A tyrosine, able both to pack with its ring and to hydrogen bond with its hydroxyl, sits among the phenylalanines, aliphatic side chains and charges of a mostly helical site. The target is an HTH LysR-type domain-containing protein from Eubacteriales, possibly just one domain of it, and the binder is a 69-residue minibinder.

Target sequence: MTIQQIQYFLMAAEKMSFTETAKVMYVSQPAVSRQISLLEEEIGLELFRRNKSTLQLTGAGERLVAFFSKTFQEYREIRNELKTDAHKLSGVVTLGSTAVG

Starting binder: MRRRRRGRREERARRRLIIIAAKLVIKFLDQLIEQERELNPGEGGEIVERLEKLKEELKAIKEAAAAAA

The two are predicted to dock like this:
């Protein structure tokens, strides 16, 4: 299990589309699908049901989304509360890139 | 008195899913903590400490689900 596989899983759960996930993550759709399938094989549970033109979370998928989403949200809150130099640098980078408008 | 084997089997399956989910999130936290330590060796200590606490909470949830089985 890798951080990348979890990131693909969470993005796919948000977009409900492997194609949109691939676009956001700057990879091919087969790469997204393969990484999610490898995660499913490792845990021994299906996380998505792949209907013809739709993508659905399974019950296991919904549970994992809830756990990982809460964990990620708490991580973001911790970093925001600490107001680290990384937070300041992130803000400066945003202003220096395209925020001039 | 009739036994509700269906309810107990569903509860056991639910607890197994909680254990699996907690284990996966703990593994993710370990990787995130490692990444934070590399990016911020001196400054990342507080973030790492708080992530370790979250990991311990998930371990407690996992252990409680396992003990109830």
């Amino acid at each position: 299990m890798t951080i990348q596989q979890i990131q693909y899983f969470l993005m796919a759960a948000e977009k409900m589309s492997f194609t949109e996930t691939a676009k956001v993550m700057y990879v091919s759709q087969p790469a997204v699908s393969r990484q999610i399938s490898l995660l499913e094989e490792e845990i021994g549970l299906e996380l998505f049901r792949r209907n013809k033109s739709t993508l659905q979370l399974t019950g296991a998928g919904e549970r994992l989304v809830a756990f990982f989403s809460k964990t990620f949200q708490e991580y973001r809150e911790i970093r925001n509360e600490l107001k680290t130099d990384a937070h300041k640098l992130s803000g400066v980078v945003t202003l220096g890139s395209t925020a001039v408008g | 008195m009739r036994r509700r084997r269906r309810g107990r089997r569903e509860e056991r399956a639910r607890r197994r899913l909680i254990i699996i989910a907690a284990k996966l999130v703990i593994k993710f936290l370990d990787q995130l903590i490692e990444q934070e330590r590399e990016l911020n060796p001196g400054e990342g200590g507080e973030i790492v400490e708080r992530l370790e606490k979250l990991k311990e909470e998930l371990k407690a949830i996992k252990e409680a689900a396992a003990a109830a089985a």

All structures here are predicted, and every change in binding is a model's judgment of those structures, not a measurement. Each step makes one or more swaps in the binder and is compared with the working design, the best so far. We begin with the starting binder, which the model cannot place on the target with confidence.

The first step is E43Q, in the binder's second helix. With no reliable pose, E43 has no known partners. There is reason to expect that the swap leaves binding about as it was. The placement stays uncertain without the charge, and E43 remains.

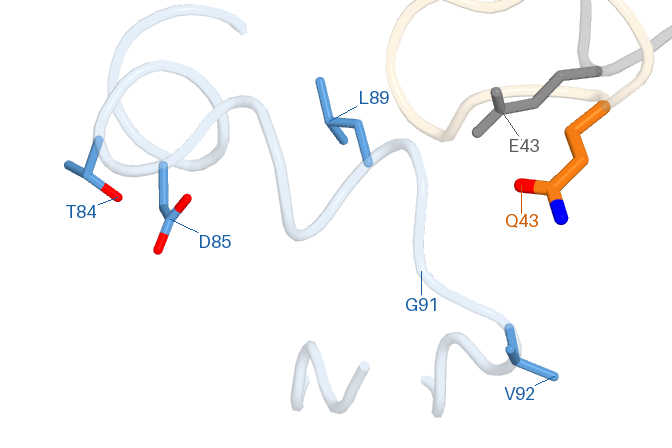
E43Q, with the old side chain in gray, the new one in orange, and target residues including T84, D85 and L89 in blue. The close-ups each come from a single predicted structure, whose polar contacts are dashed; the text follows the consensus of the predictions, so the two can differ.

Next is E36N, in the first helix, where the glutamate likewise has no assignable contacts. Under this swap, the predicted interface becomes neither stronger nor weaker. There is still no dependable pose to interpret, and we keep E36.

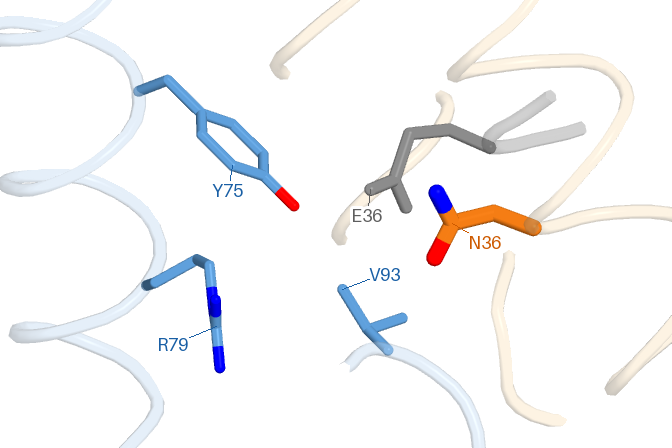
E36N with target residues Y75, R79 and V93.

V25N replaces a first-helix valine, its partners also unknown, with a small polar residue. The change is predicted to help binding. A confident pose appears, with N25 lying against the target's F67 and F68 and hydrogen bonding to its T71. That bond, which valine's side chain cannot make, may fix the helix in register. V25N enters the working design.

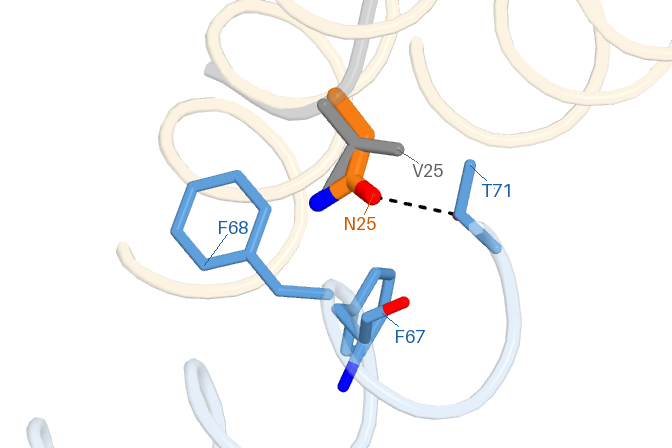
V25N with target residues F67, F68 and T71.

Now consider E36W. In this pose, E36 hydrogen bonds to the target's Y75 and forms a salt bridge with its R79. There is reason to expect that the swap weakens binding. The model loses confidence in the pose, plausibly because a bulky, uncharged ring cannot replace the acid's polar pairings. E36 stays.

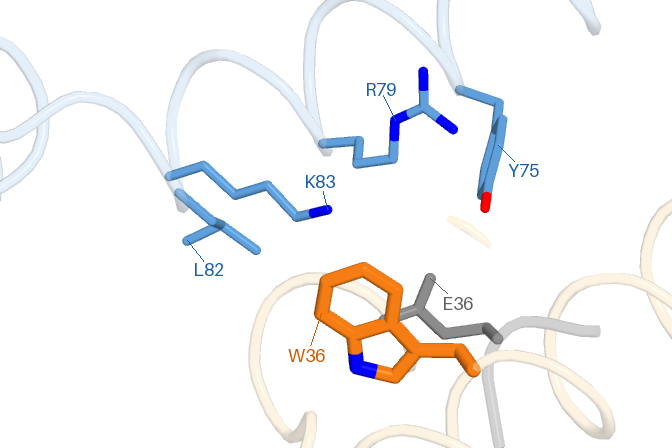
E36W with target residues Y75, R79, L82 and K83.

N40E alters a binder loop residue that only grazes the target's R79. Under N40E, the modelled interface is about as strong as before. The glutamate brushes the target's K83 instead, apparently too lightly for the opposite charges to matter. We keep N40.

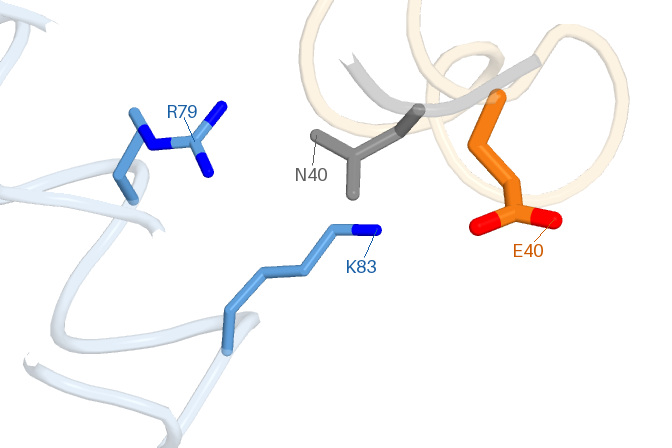
N40E with target residues R79 and K83.

E43R reverses the charge of a binder residue that has no consistent contact with the target. The change is predicted to be roughly neutral for binding. Arginine finds no lasting partner either, which suggests that this position lies outside the interface. It is not adopted.

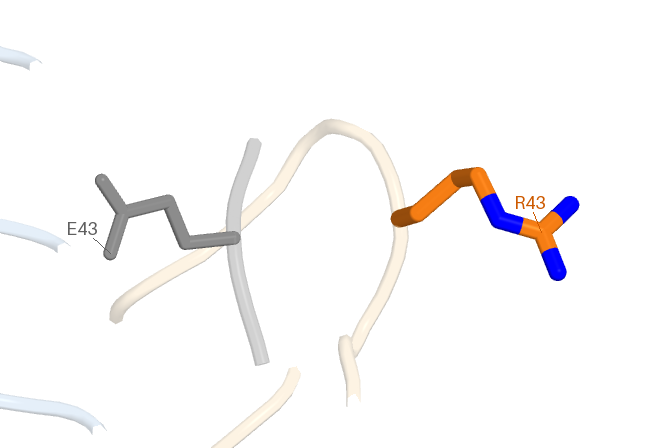
E43R, with the old binder laid onto the new pose and no target residue near enough to draw.

I18E puts an acid in place of a first-helix isoleucine that makes no regular contact with the target. There is reason to expect that it strengthens binding. E18 only skims the target's F67, so the contacts at this stage do not explain the gain. The swap joins V25N in the working design.

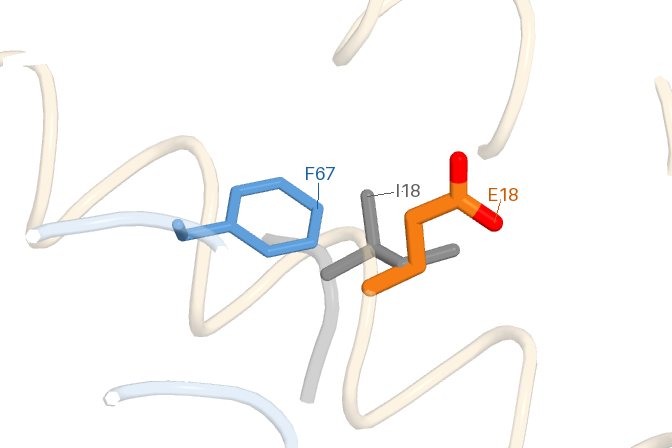
I18E with target residue F67.

L58F enlarges a second-helix leucine that also lacks a stable partner on the target. Under this swap, the interface is predicted to become much stronger. F58 packs against the target's F67, while the binder's L17 loses its contact with the target's R63. The larger ring probably spans a gap that leucine could not, letting the second helix help cover an aromatic surface. We carry L58F forward.

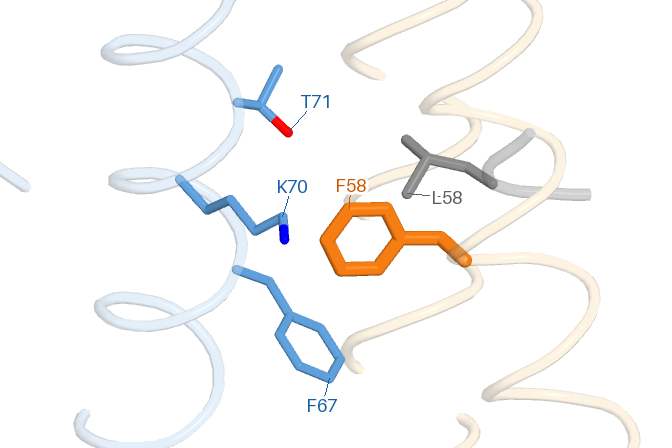
L58F with target residues F67, K70 and T71.

L39M changes a first-helix leucine at the fringe of the target's R79. The change is computed to make little difference to binding. Methionine makes the same glancing contact, so its flexibility seems to offer nothing here. L39 stays.

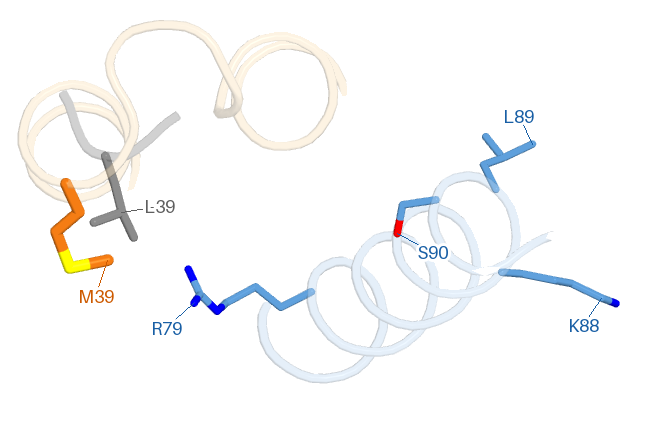
L39M with target residues R79, K88, L89 and S90.

N25W replaces the asparagine that rests on the target's F67 and F68 and hydrogen bonds to its T71. There is reason to expect that this makes binding far weaker. No reliable pose survives. Neither valine nor tryptophan gives one, suggesting that this spot needs a compact polar group despite its aromatic surroundings. We keep N25.

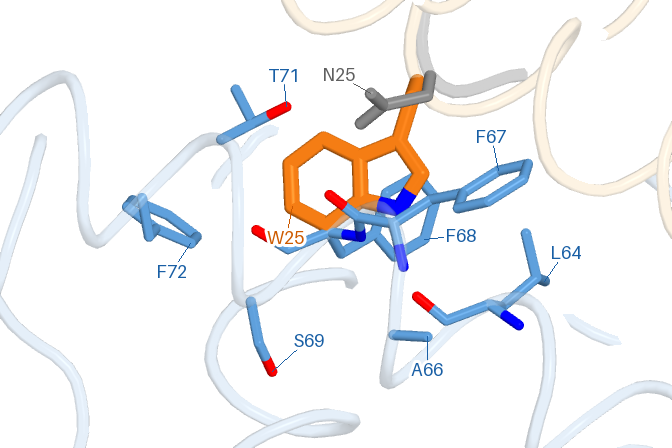
N25W, with the variant laid onto the earlier design's pose, among target residues including F67, F68 and T71.

F28L shrinks a first-helix residue nestled among the target's I3, I6, F68, T71 and F72. Under F28L, the predicted interface keeps about the same strength. Leucine loses I3 but holds the other contacts, so a somewhat smaller hydrophobic group seems sufficient. F28 remains in the working design.

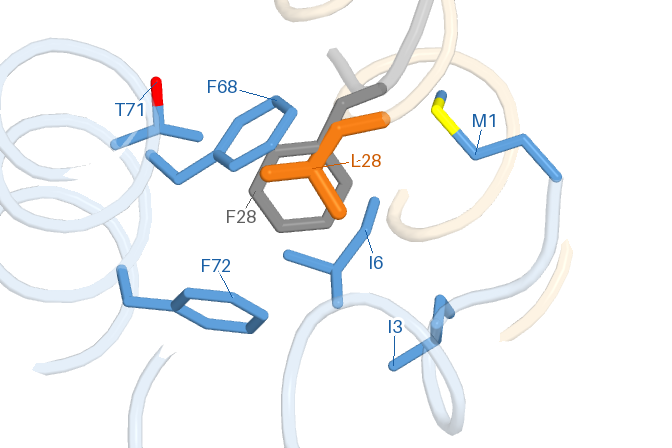
F28L with target residues including I3, I6, F68, T71 and F72.

The next step combines E18K and L51I. In the current working design, E18 packs on the target's F67 and forms a salt bridge with its R63, while L51, in the second helix, rests on its Y75. Together the changes are predicted to hurt binding greatly. K18 and I51 keep the packing, but the salt bridge is gone.

The rest of the interface shifts too. The binder's L24, N25 and F28 lose the target's I43, F67 and I6, respectively. Its R14 and I20 pick up the target's R63 and I43, and its E57 comes near the like-charged target residue E74. Charge reversal beside R63 is a plausible cause, but so is isoleucine's different branching, and the step cannot separate them. Both swaps are dropped.

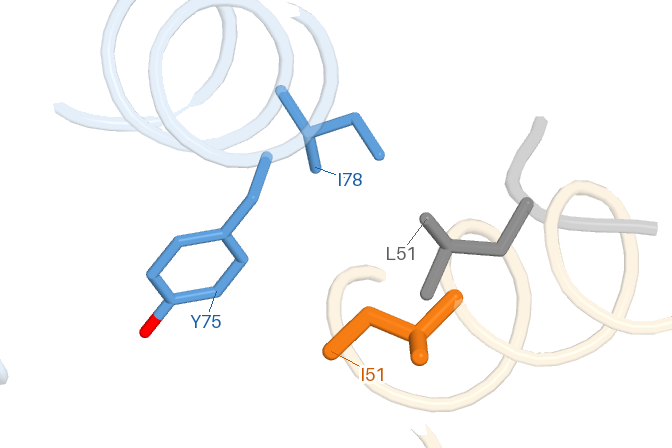
L51I with target residues Y75 and I78.

E46I replaces a second-helix glutamate that leans on the target's L82. There is reason to expect binding to stay much the same. Isoleucine barely reaches L82, so the added hydrophobicity probably has little to act on. E46 stays.

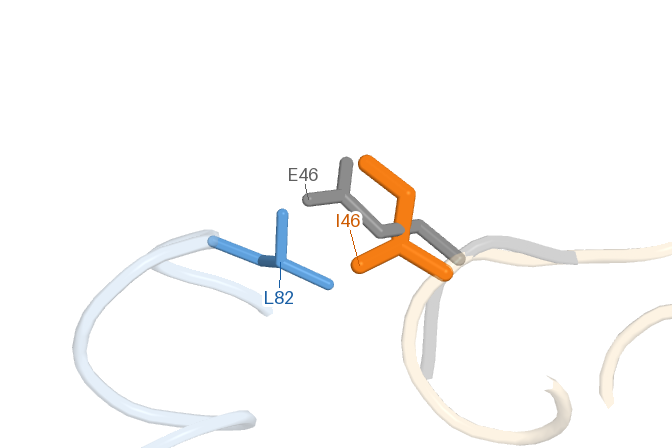
E46I with target residue L82.

I47F changes the neighboring binder residue, which fits against the target's Y75, I78 and L82. Under I47F, the interface is expected to become far weaker. The pose turns uncertain, likely because a rigid ring does not fit the space that isoleucine fills. We keep I47.

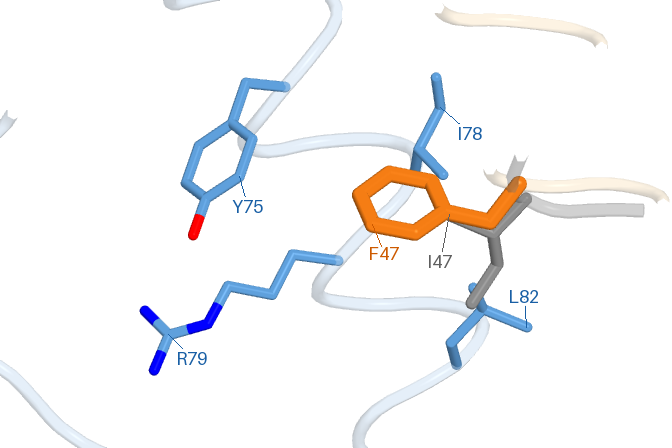
I47F with target residues Y75, I78, R79 and L82.

F28W enlarges the binder ring held by the target's I3, I6, F68, T71 and F72. The change is predicted to hurt binding severely. The model can no longer settle the binder in place. Since leucine is tolerated, we can infer a pocket with an upper size limit near phenylalanine. F28 stays.

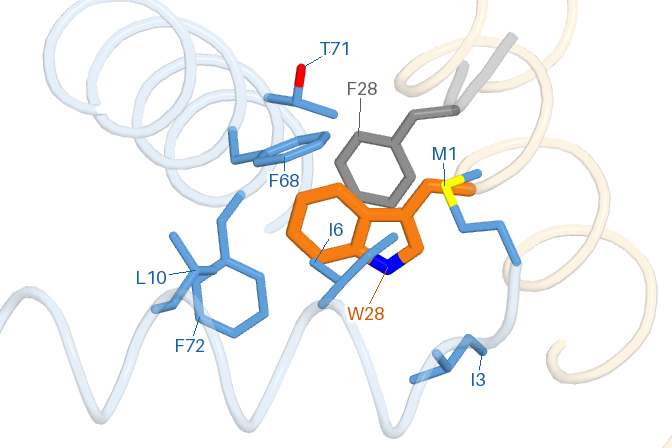
F28W with target residues including I3, I6, L10, F68 and F72.

L32A trims a first-helix leucine that packs against the target's Y75. There is reason to expect much weaker binding. Confidence in the pose is lost, probably because a methyl group leaves a gap beside the tyrosine ring. L32 is retained.

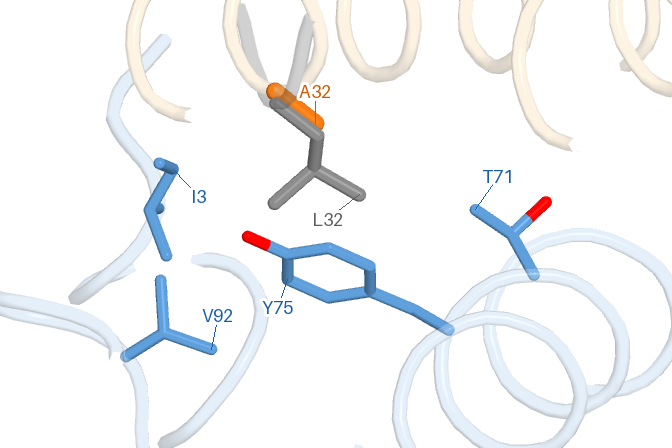
L32A, with the variant laid onto the earlier design's pose, near target residues I3, T71, Y75 and V92.

K27V replaces a first-helix lysine lying against the target's M1. Under K27V, the modelled interface is hardly stronger or weaker. Valine touches M1 as well, suggesting that this contact needs only some hydrocarbon and not the charge. We keep K27.

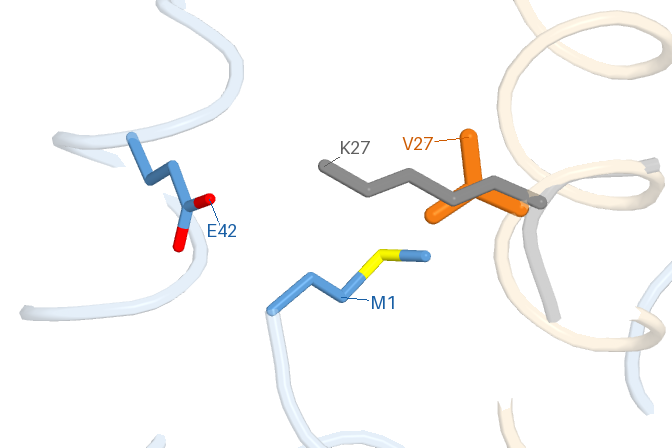
K27V with target residues M1 and E42.

L24Y and Q31L come together in the first helix. L24 packs on the target's I43, L64 and F68, while Q31 touches its I3 and hydrogen bonds to the backbone of its M1. The paired change is predicted to help binding. Y24 keeps I43, gives up L64 and F68, and hydrogen bonds to the backbone of the target's E42. L31 trades the old hydrogen bond for packing along the target's M1, T2 and I3, and the binder's L17 gains the target's G59. The new polar anchor, the wider nonpolar contact or both could be responsible. Both swaps enter the working design.

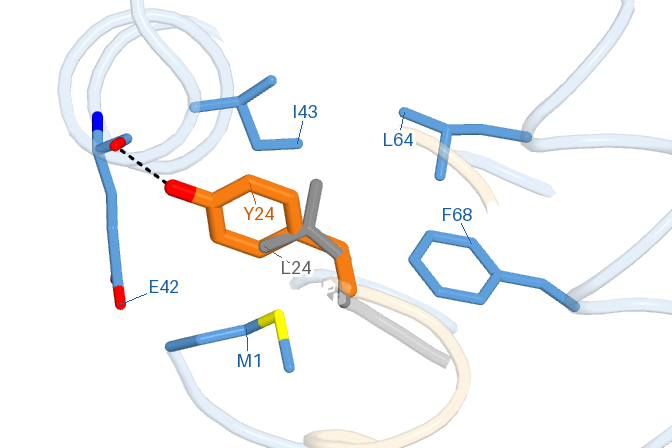
L24Y with target residues M1, E42, I43, L64 and F68.

E36K reverses the charge of the binder glutamate that packs on and hydrogen bonds to the target's Y75 and pairs with its R79. There is reason to expect that this weakens binding. Lysine preserves both interactions with Y75 but sets a positive charge beside R79. Together with the tryptophan result, this points to the salt bridge as the valuable feature. E36 stays.

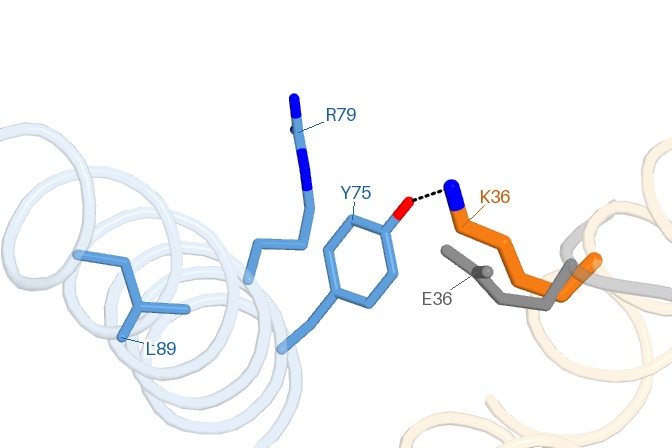
E36K with target residues Y75, R79 and L89.

The best design overall carries I18E, L24Y, V25N, Q31L and L58F. It has a confident modelled interface and is predicted to bind far better than the starting binder.

Final binder: MRRRRRGRREERARRRLEIIAAKYNIKFLDLLIEQERELNPGEGGEIVERLEKLKEEFKAIKEAAAAAA

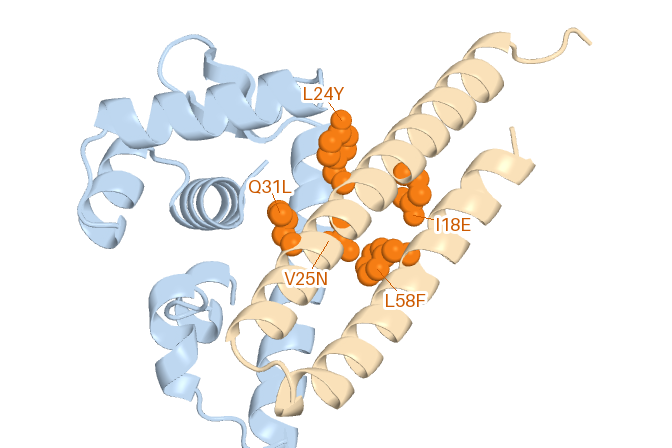
The final complex, with the target in pale blue, the binder in pale orange and side chains that differ from the start as orange spheres.

What does this target want? The predictions favor two binder helices covering its surface from F67 to L82, with closely fitted side chains at the center. Binder position 25 suits a small polar residue that hydrogen bonds to the target's T71. Position 28 accepts phenylalanine or leucine in the pocket by the target's I6, F68 and F72. Leucine at 32 and isoleucine at 47 suit the target's Y75, and phenylalanine at 58 reaches its F67.

Around this core, the predictions favor glutamate at binder position 36, facing the target's R79, and at 18, facing its R63, though the case for that second salt bridge is less direct. Tyrosine at 24 and leucine at 31 are favored as a pair. Binder positions 27, 39, 40, 43 and 46 are indifferent to the swaps tried. The things to avoid, by these predictions, are tryptophan at 25, 28 or 36, phenylalanine at 47, alanine at 32, lysine at 36, and the combination of lysine at 18 with isoleucine at 51.